Q: The target is the disulfide bond corrector protein DsbC from Cellulophaga, and the binder is a 72-residue minibinder.

Target sequence: MNSKIAKIAVFICFVTINIHLNAQENKVVIPLEEPTELDPVSVGAALVSSSKNIKKVIIKARILEGYHIYAYVPPSDPYIKSKVGIDVPNGAKLVDDMETPISNVYPGKSNLLIYKNEIEFKQNIAVNNSIEDNATITCWLYYQCCNANLCLPPIKKEIVLKLNK

Starting binder: MKLEPFPMPREIFKRLVREVAKELGIRLQGWFIPFKDLETGEEFALVHLEDEEGNVTAFKYDMDKEELRRLN

This is the structural model for those sequences.
């Protein structure tokens, strides 16, 4: 017996991506692998300084054409809504509301909202003087990815960024 | 056994979930992956449904007979 179904399901797991580009004052980390049929949502993150004590975290997703994830799912639908967040260390705090991307209405269903193509979530964080030099934040996106013919199990992707100066 | 994904309209999945949820009187969420067994030609989907308490029910859906068989 060939258990490729079970092996395929195992490939859909949590992925942590550490991208190290340019370590200037504006630390922009560009994710951004091209998505594939085996991994149709590529996730990346960057940390950008806004002012002395305020930094902006950008979580970006690139979604394979023909696929989508969910921004809002009505109770009558079996789909799983996306969730996004940032875990911060002692000395850092989330401030302001998260900026969420523009969603689209799923064709033929006015109360089902999706994200497709390229999207960004943006969140400000405040950092005080007690933050350790090696402090990190963990950015994450939890999503269910579907196309017209299938809906994959939900997965969580995590990206660790250094918060330091 | 050699398996290959094949198209299954998501509307079939939604209909299946609605009928199961209606019969049980609960809300369900889940996923489905359609397959074709390349050795037998059998077309089926594996369906995973989860209730609000996290209880999982798995099914095999036979495309040709339009029949649902519980796996657990």
């Amino acid at each position: 017996m060939n258990s490729k179904i079970a092996k395929i399901a195992v490939f859909i797991c949590f992925v942590t991506i550490n991208i190290h580009l340019n370590a200037q004052e504006n630390k922009v980390v560009i994710p951004l692998e091209e998505p594939t049929e085996l991994d149709p949502v590529s996730v990346g993150a960057a940390l950008v300084s806004s002012s002395k004590n305020i930094k902006k975290v950008i979580i970006k997703a690139r979604i394979l054409e023909g696929y989508h994830i969910y921004a809002y799912v009505p109770p009558s639908d079996p789909y799983i809504k996306s969730k996004v967040g940032i875990d911060v260390p002692n000395g850092a705090k989330l401030v302001d509301d998260m900026e969420t991307p523009i969603s689209n209405v799923y064709p033929g269903k006015s109360n089902l909202l999706i994200y497709k193509n390229e999207i960004e979530f943006k969140q400000n964080i405040a950092v005080n003087n007690s933050i350790e030099d090696n402090a990190t934040i963990t950015c994450w996106l939890y999503y269910q990815c579907c196309n017209a013919n299938l809906c994959l199990p939900p997965i969580k992707k995590e990206i660790v960024l250094k918060l330091n100066k | 056994m050699k398996l290959e994904p094949f198209p299954m309209p998501r509307e079939i999945f939604k209909r299946l979930v609605r009928e199961v949820a209606k019969e049980l009187g609960i809300r369900l969420q889940g996923w489905f992956i359609p397959f074709k067994d390349l050795e037998t030609g059998e077309e089926f989907a594996l369906v995973h449904l989860e209730d609000e308490e996290g209880n999982v029910t798995a099914f095999k859906y036979d495309m040709d007979k339009e029949e649902l068989r519980r796996l657990n």

Where do they meet?

A: The site centres on two stretches of the target, P75 to I80 and Q144 to P154, which face the binder's first helix and second strand. All structures and outcomes here are computed, not measured. Each step mutates the incumbent, the best design so far, and is compared with it.

Q: The binder's W31, in the second strand, rests against target L152 and P153. What does W31L do?

A: The predicted effect is negative, so W31 stays. The variant cannot be placed reliably on the target, but leucine probably covers less of this nonpolar patch than the broad indole ring.

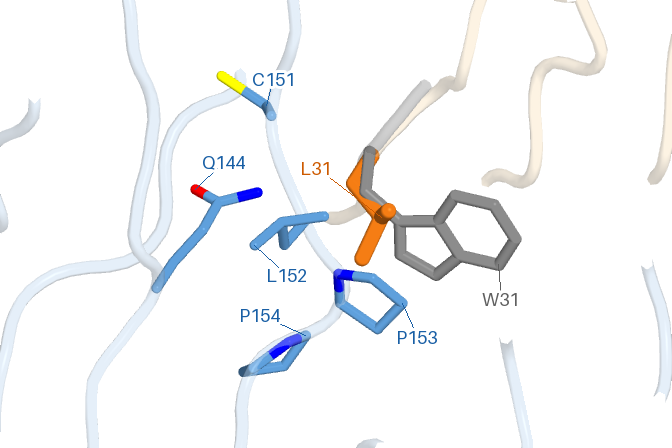
W31L laid onto the earlier pose near target Q144 and C151 to P154, with the old side chain gray, the new one orange and target residues blue. Throughout, dashed lines are the polar contacts of just the one model drawn; the description keeps to bonds found in a majority of the models.

Q: Further along that strand, F35 has no consistent target contact. What about F35I?

A: Predicted binding is about the same, and the incumbent stays. Isoleucine finds no steady partner either.

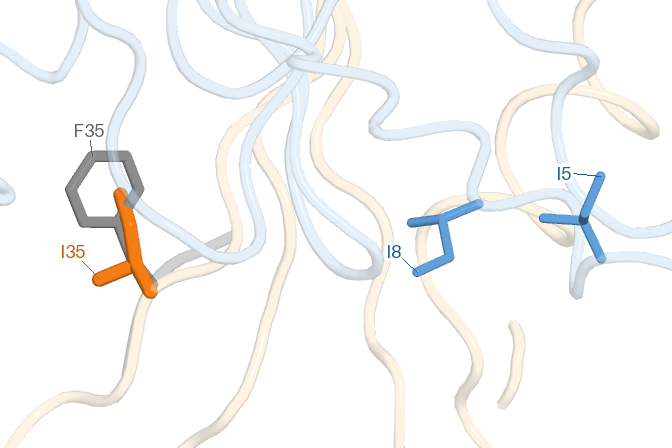
F35I, with target I5 and I8.

Q: K14, in the helix, forms a salt bridge with target D77 and lies near target K109. F32, in the second strand, covers target N149 to C151 and pairs with C151's backbone. How does K14E+F32A fare?

A: The predicted effect is neutral, and neither mutation is kept. E14 forms a salt bridge with target K109 and a hydrogen bond with Y79, but sits near the negative D77. A32 retains only the backbone pairing. A gain and a loss may be cancelling.

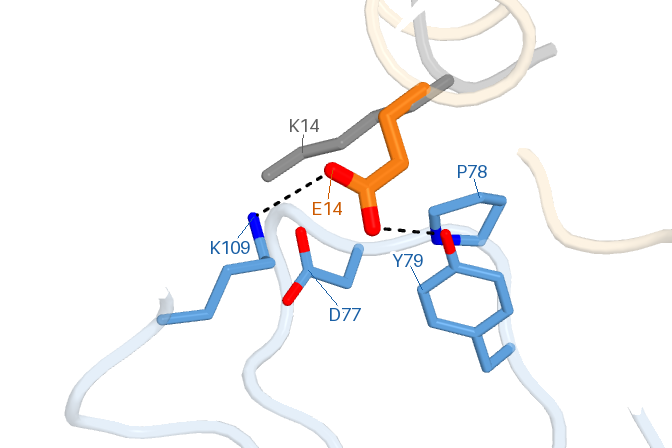
K14E, with target D77, P78, Y79 and K109.

Q: Loop residue L28 grazes target D77 and P78, while F44, in the third strand, has no steady contact. And L28T+F44H?

A: Expected binding hardly changes, so the starting design remains. Both positions stay peripheral, which probably explains their tolerance of more polar side chains.

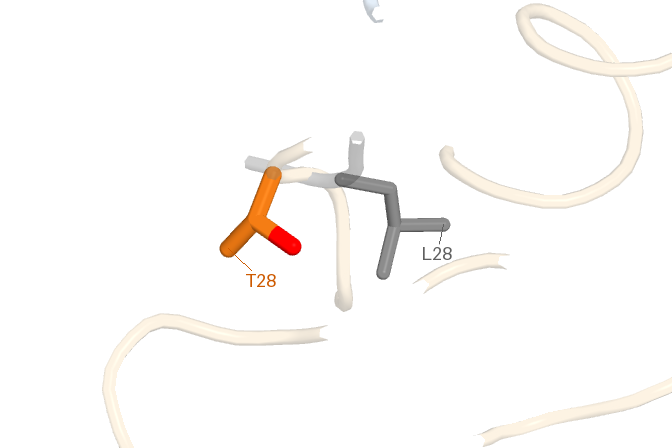
L28T, with no target residue near enough to draw.

Q: R10, in the helix, hydrogen bonds to target H68, Y70, Y79 and Y106, and pairs with A148's backbone. What happens with R10H?

A: This is expected to be a much stronger binder, and it becomes the incumbent. Histidine keeps the bond to target Y79, adds one to N147's backbone, and nestles against Y79, C146 and A148. The binder's K14 and W31 also gain packing against target P78 and C151, respectively. A compact polar ring seems to fit better than a long, flexible arginine, despite the bonds given up.

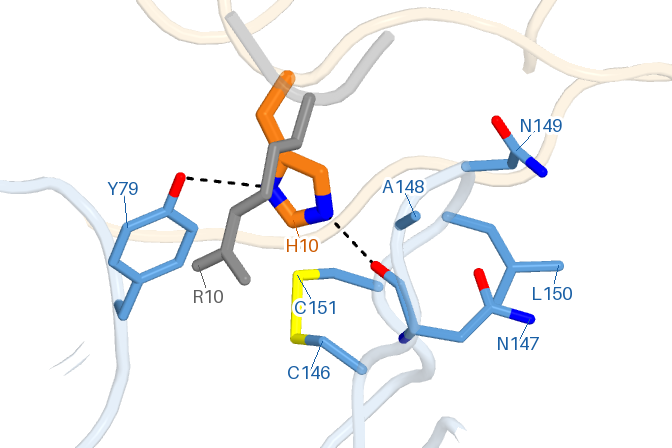
R10H, with target Y79 and C146 to C151.

Q: Loop residue R27 touches target P75 and bonds to its backbone, and F32 still lies along target N149 to C151. What does R27P+F32V bring?

A: The predicted effect is strongly negative, and both are dropped. No dependable pose emerges. Proline cannot supply arginine's hydrogen bond and valine offers less surface than phenylalanine, but this step cannot apportion the blame.

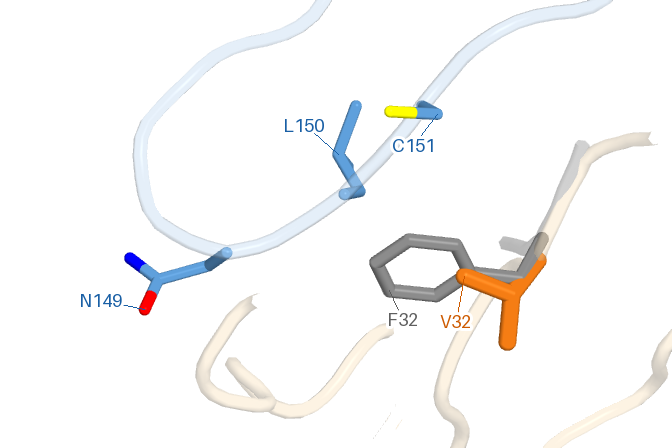
F32V, with target N149, L150 and C151.

Q: In the incumbent, K14 leans on target P78 and Y79. What about K14E alone?

A: The predicted effect is positive, and K14E is carried forward. Glutamate preserves that packing and adds a hydrogen bond to target Y79 and a salt bridge with K109, which apparently outweigh having D77 nearby. F32A may have masked this benefit earlier, though that design also had R10.

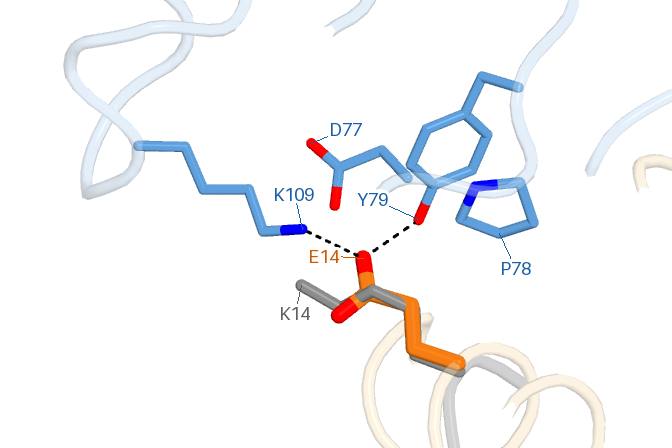
K14E, beside target D77, P78, Y79 and K109.

Q: F32 still has its packing on target N149 to C151 and its backbone bond to C151. How does F32H compare?

A: It is expected to be a much weaker binder, so F32 stays. The binder shifts, leaving H32 just brushing target P153. Binder M8 loses a backbone bond to target N149, and binder I33 loses contact with target L152. The more polar ring may be poorly suited to holding this strand in place.

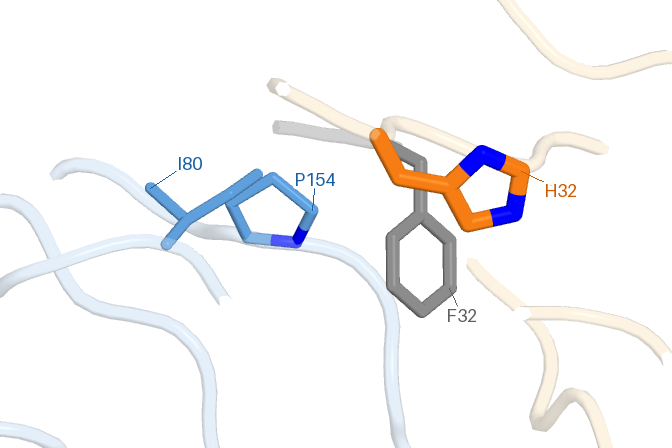
F32H, with the old binder laid onto the new pose, and target I80 and P154.

Q: Neither E43 nor E50, both in the third strand, touches the target consistently. What comes of E43R+E50M?

A: The pair is expected to give a stronger binder, and both join the incumbent. M50 meets target I80, while binder W31 gains target I80 and P154 and binder I33 loses target L152. R43 has no steady contact. A larger hydrophobic cluster is a plausible cause, but the net charge changes too, and neither mutation is tested alone.

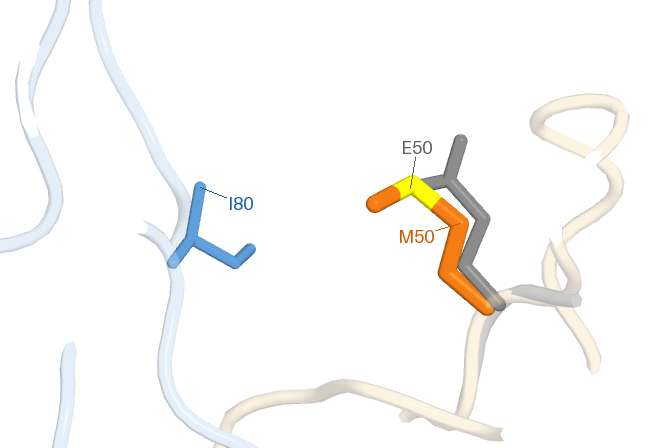
E50M, with target I80.

Q: F13, in the helix, sits against target P78 and Y79. Does F13Y matter?

A: The predicted effect is neutral, so F13 remains. Tyrosine packs on the same residues, suggesting that the ring does the work. Some contacts elsewhere lapse, including binder W31's with target I80, at no evident cost.

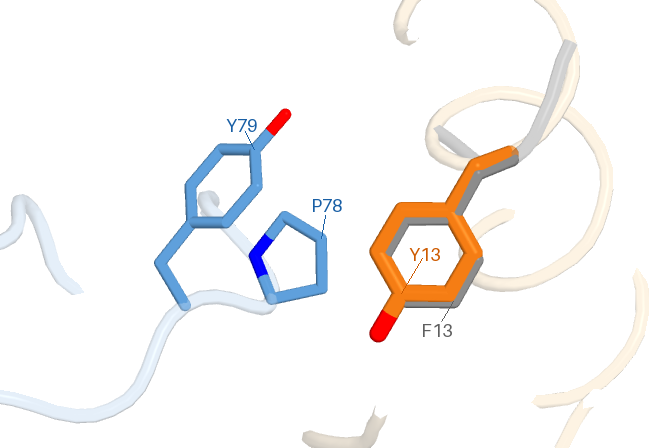
F13Y, with target P78 and Y79.

Q: The backbone of G30, in the second strand, hydrogen bonds to target P78 and Q144. And G30S?

A: A weaker binder is expected, and glycine stays. Both bonds survive, but binder Q29 loses target P78 and Y79, and binder H10 loses target C146. Even a small side chain here seems to disturb the surrounding fit.

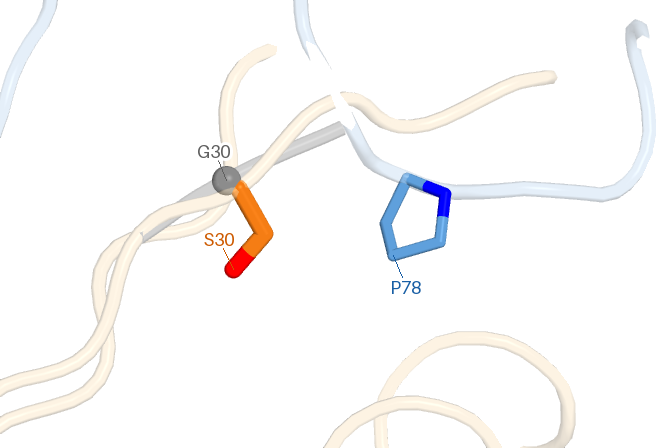
G30S, with target P78.

Q: Returning to F32 and its seat along target N149 to C151, what does F32Y do?

A: Predicted binding holds level, and the incumbent is unchanged. Tyrosine keeps the packing and strand pairing, and adds hydrogen bonds to the backbone of target N149 and L150. These may only repay the cost of taking its hydroxyl out of water.

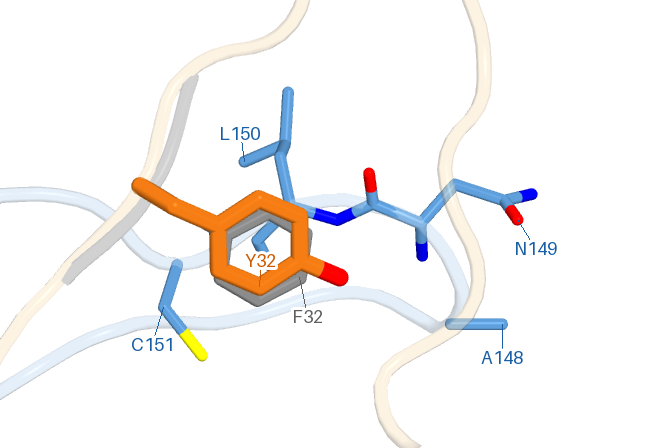
F32Y, with target A148 to C151.

Q: E14 touches target P78, bonds to Y79 and pairs with K109, close to D77. What if E14R reverses its charge?

A: The predicted effect is neutral, and E14 is retained. Arginine packs against target P78, Y79 and the like-charged K109, and still hydrogen bonds to Y79. That bond, which lysine lacked, may therefore matter more than the sign of the charge.

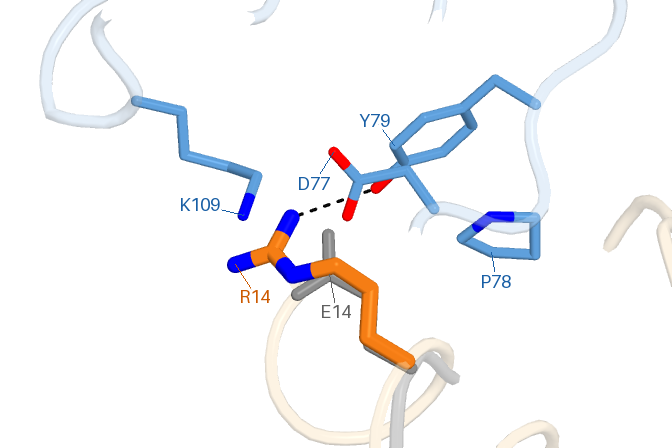
E14R, with target D77, P78, Y79 and K109.

Q: P7, in the loop before the helix, touches target N149. How does P7H fare?

A: It is expected to bind about as well and is not adopted. Histidine makes the same contact, so proline's particular shape seems unnecessary.

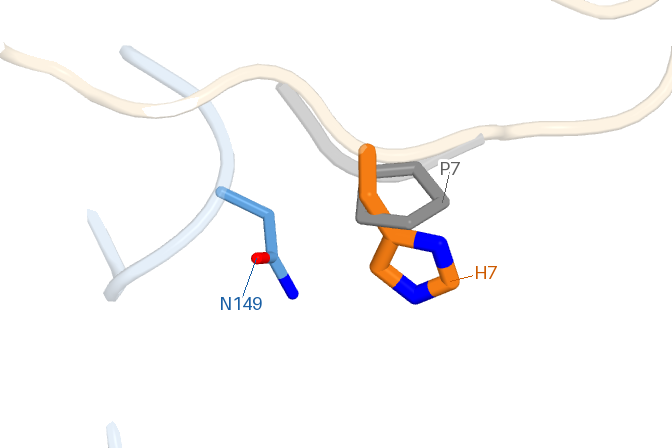
P7H, with target N149.

Q: H10 lies against target Y79, C146 and A148, bonding to Y79 and N147's backbone. What about H10W?

A: The predicted effect is negative, so H10 stays. Tryptophan packs against target Y79, Y106 and K109 and makes neither hydrogen bond. It is probably too bulky for histidine's niche.

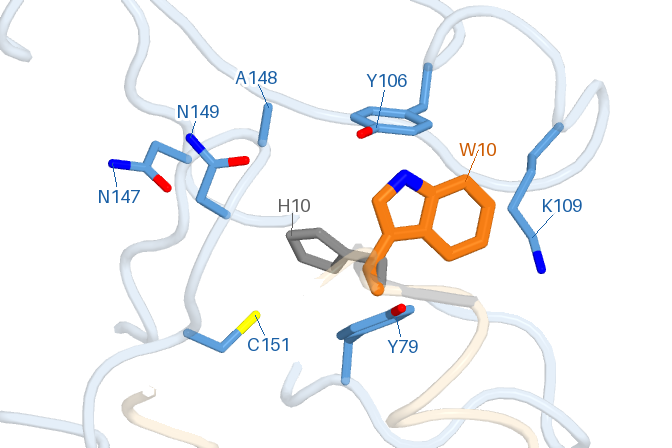
H10W, with target Y79, Y106, K109, N147 to N149 and C151.

Q: And H10F, starting from those same histidine contacts?

A: A much weaker binder is expected, and it is set aside. Phenylalanine touches target Y106, A148 and C151, but its ring cannot make histidine's hydrogen bonds, and binder M8 loses its backbone bond to target N149. Aromatic packing alone appears insufficient here.

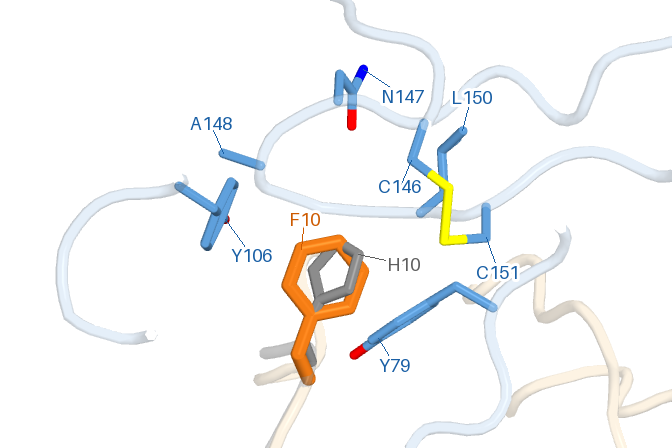
H10F, with target Y79, Y106, C146 to A148, L150 and C151.

Q: E14 has its packing on target P78 and Y79 and its polar links to Y79 and K109. What does E14P do?

A: The predicted effect is strongly negative, leaving E14 in place. Proline touches only target P78. Binder H10 also loses target C146 and N147, and binder M8 loses target N149. Lacking a backbone NH, proline probably distorts the helix, which would explain why the damage spreads.

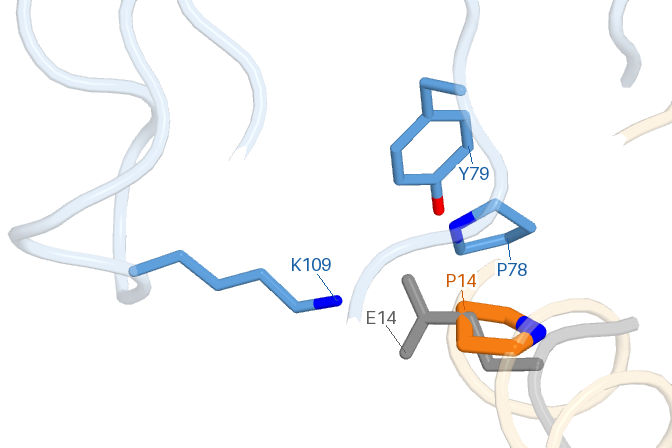
E14P, with target P78, Y79 and K109.

Q: Q29, in the second strand, rests on target P78 and I80 and bonds to Y79's backbone. What about Q29K?

A: Expected binding is essentially unchanged, so Q29 stays. Lysine keeps those contacts and adds a bond to the backbone of target D77. The contacts do not explain why that brings no gain.

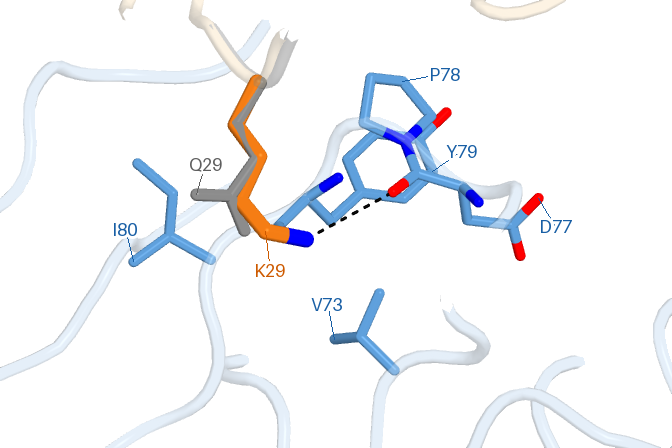
Q29K, with target V73 and D77 to I80.

Q: Which design is best overall?

A: The one carrying R10H+K14E+E43R+E50M. It is expected to be a much stronger binder than the start, and its interface is predicted with confidence.

Its sequence: MKLEPFPMPHEIFERLVREVAKELGIRLQGWFIPFKDLETGERFALVHLMDEEGNVTAFKYDMDKEELRRLN

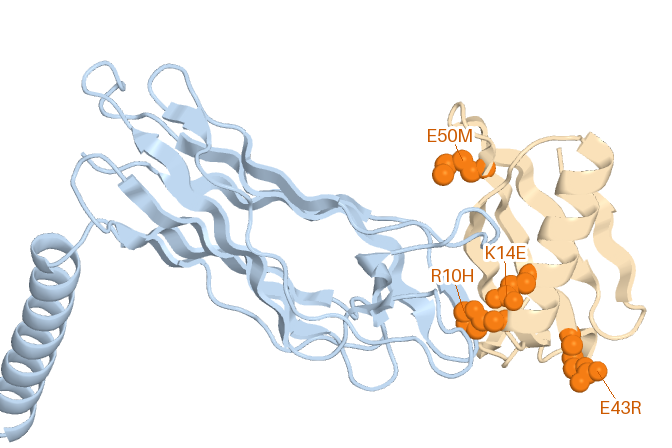
The final complex, with the target pale blue, the binder pale orange and the side chains that differ from the start as orange spheres.

Q: What does this target want from a binder?

A: On the binder's helix, the predictions favor histidine at position 10, compact enough to reach target C146 while bonding to Y79 and N147. Position 13 accepts phenylalanine or tyrosine against target P78 and Y79. Position 14 does best with a side chain that hydrogen bonds to target Y79, whether glutamate or arginine.

On the second strand, they favor glutamine or lysine at 29, glycine at 30 and tryptophan at 31, spread over target I80 and C151 to P154. Phenylalanine or tyrosine at 32 provides packing while the backbone pairs with target C151. Methionine at 50 extends the nonpolar contact with target I80, though its benefit is seen only together with arginine at 43.

They disfavor arginine, tryptophan or phenylalanine at 10, proline at 14, serine at 30, leucine at 31, histidine at 32, and the combination R27P+F32V.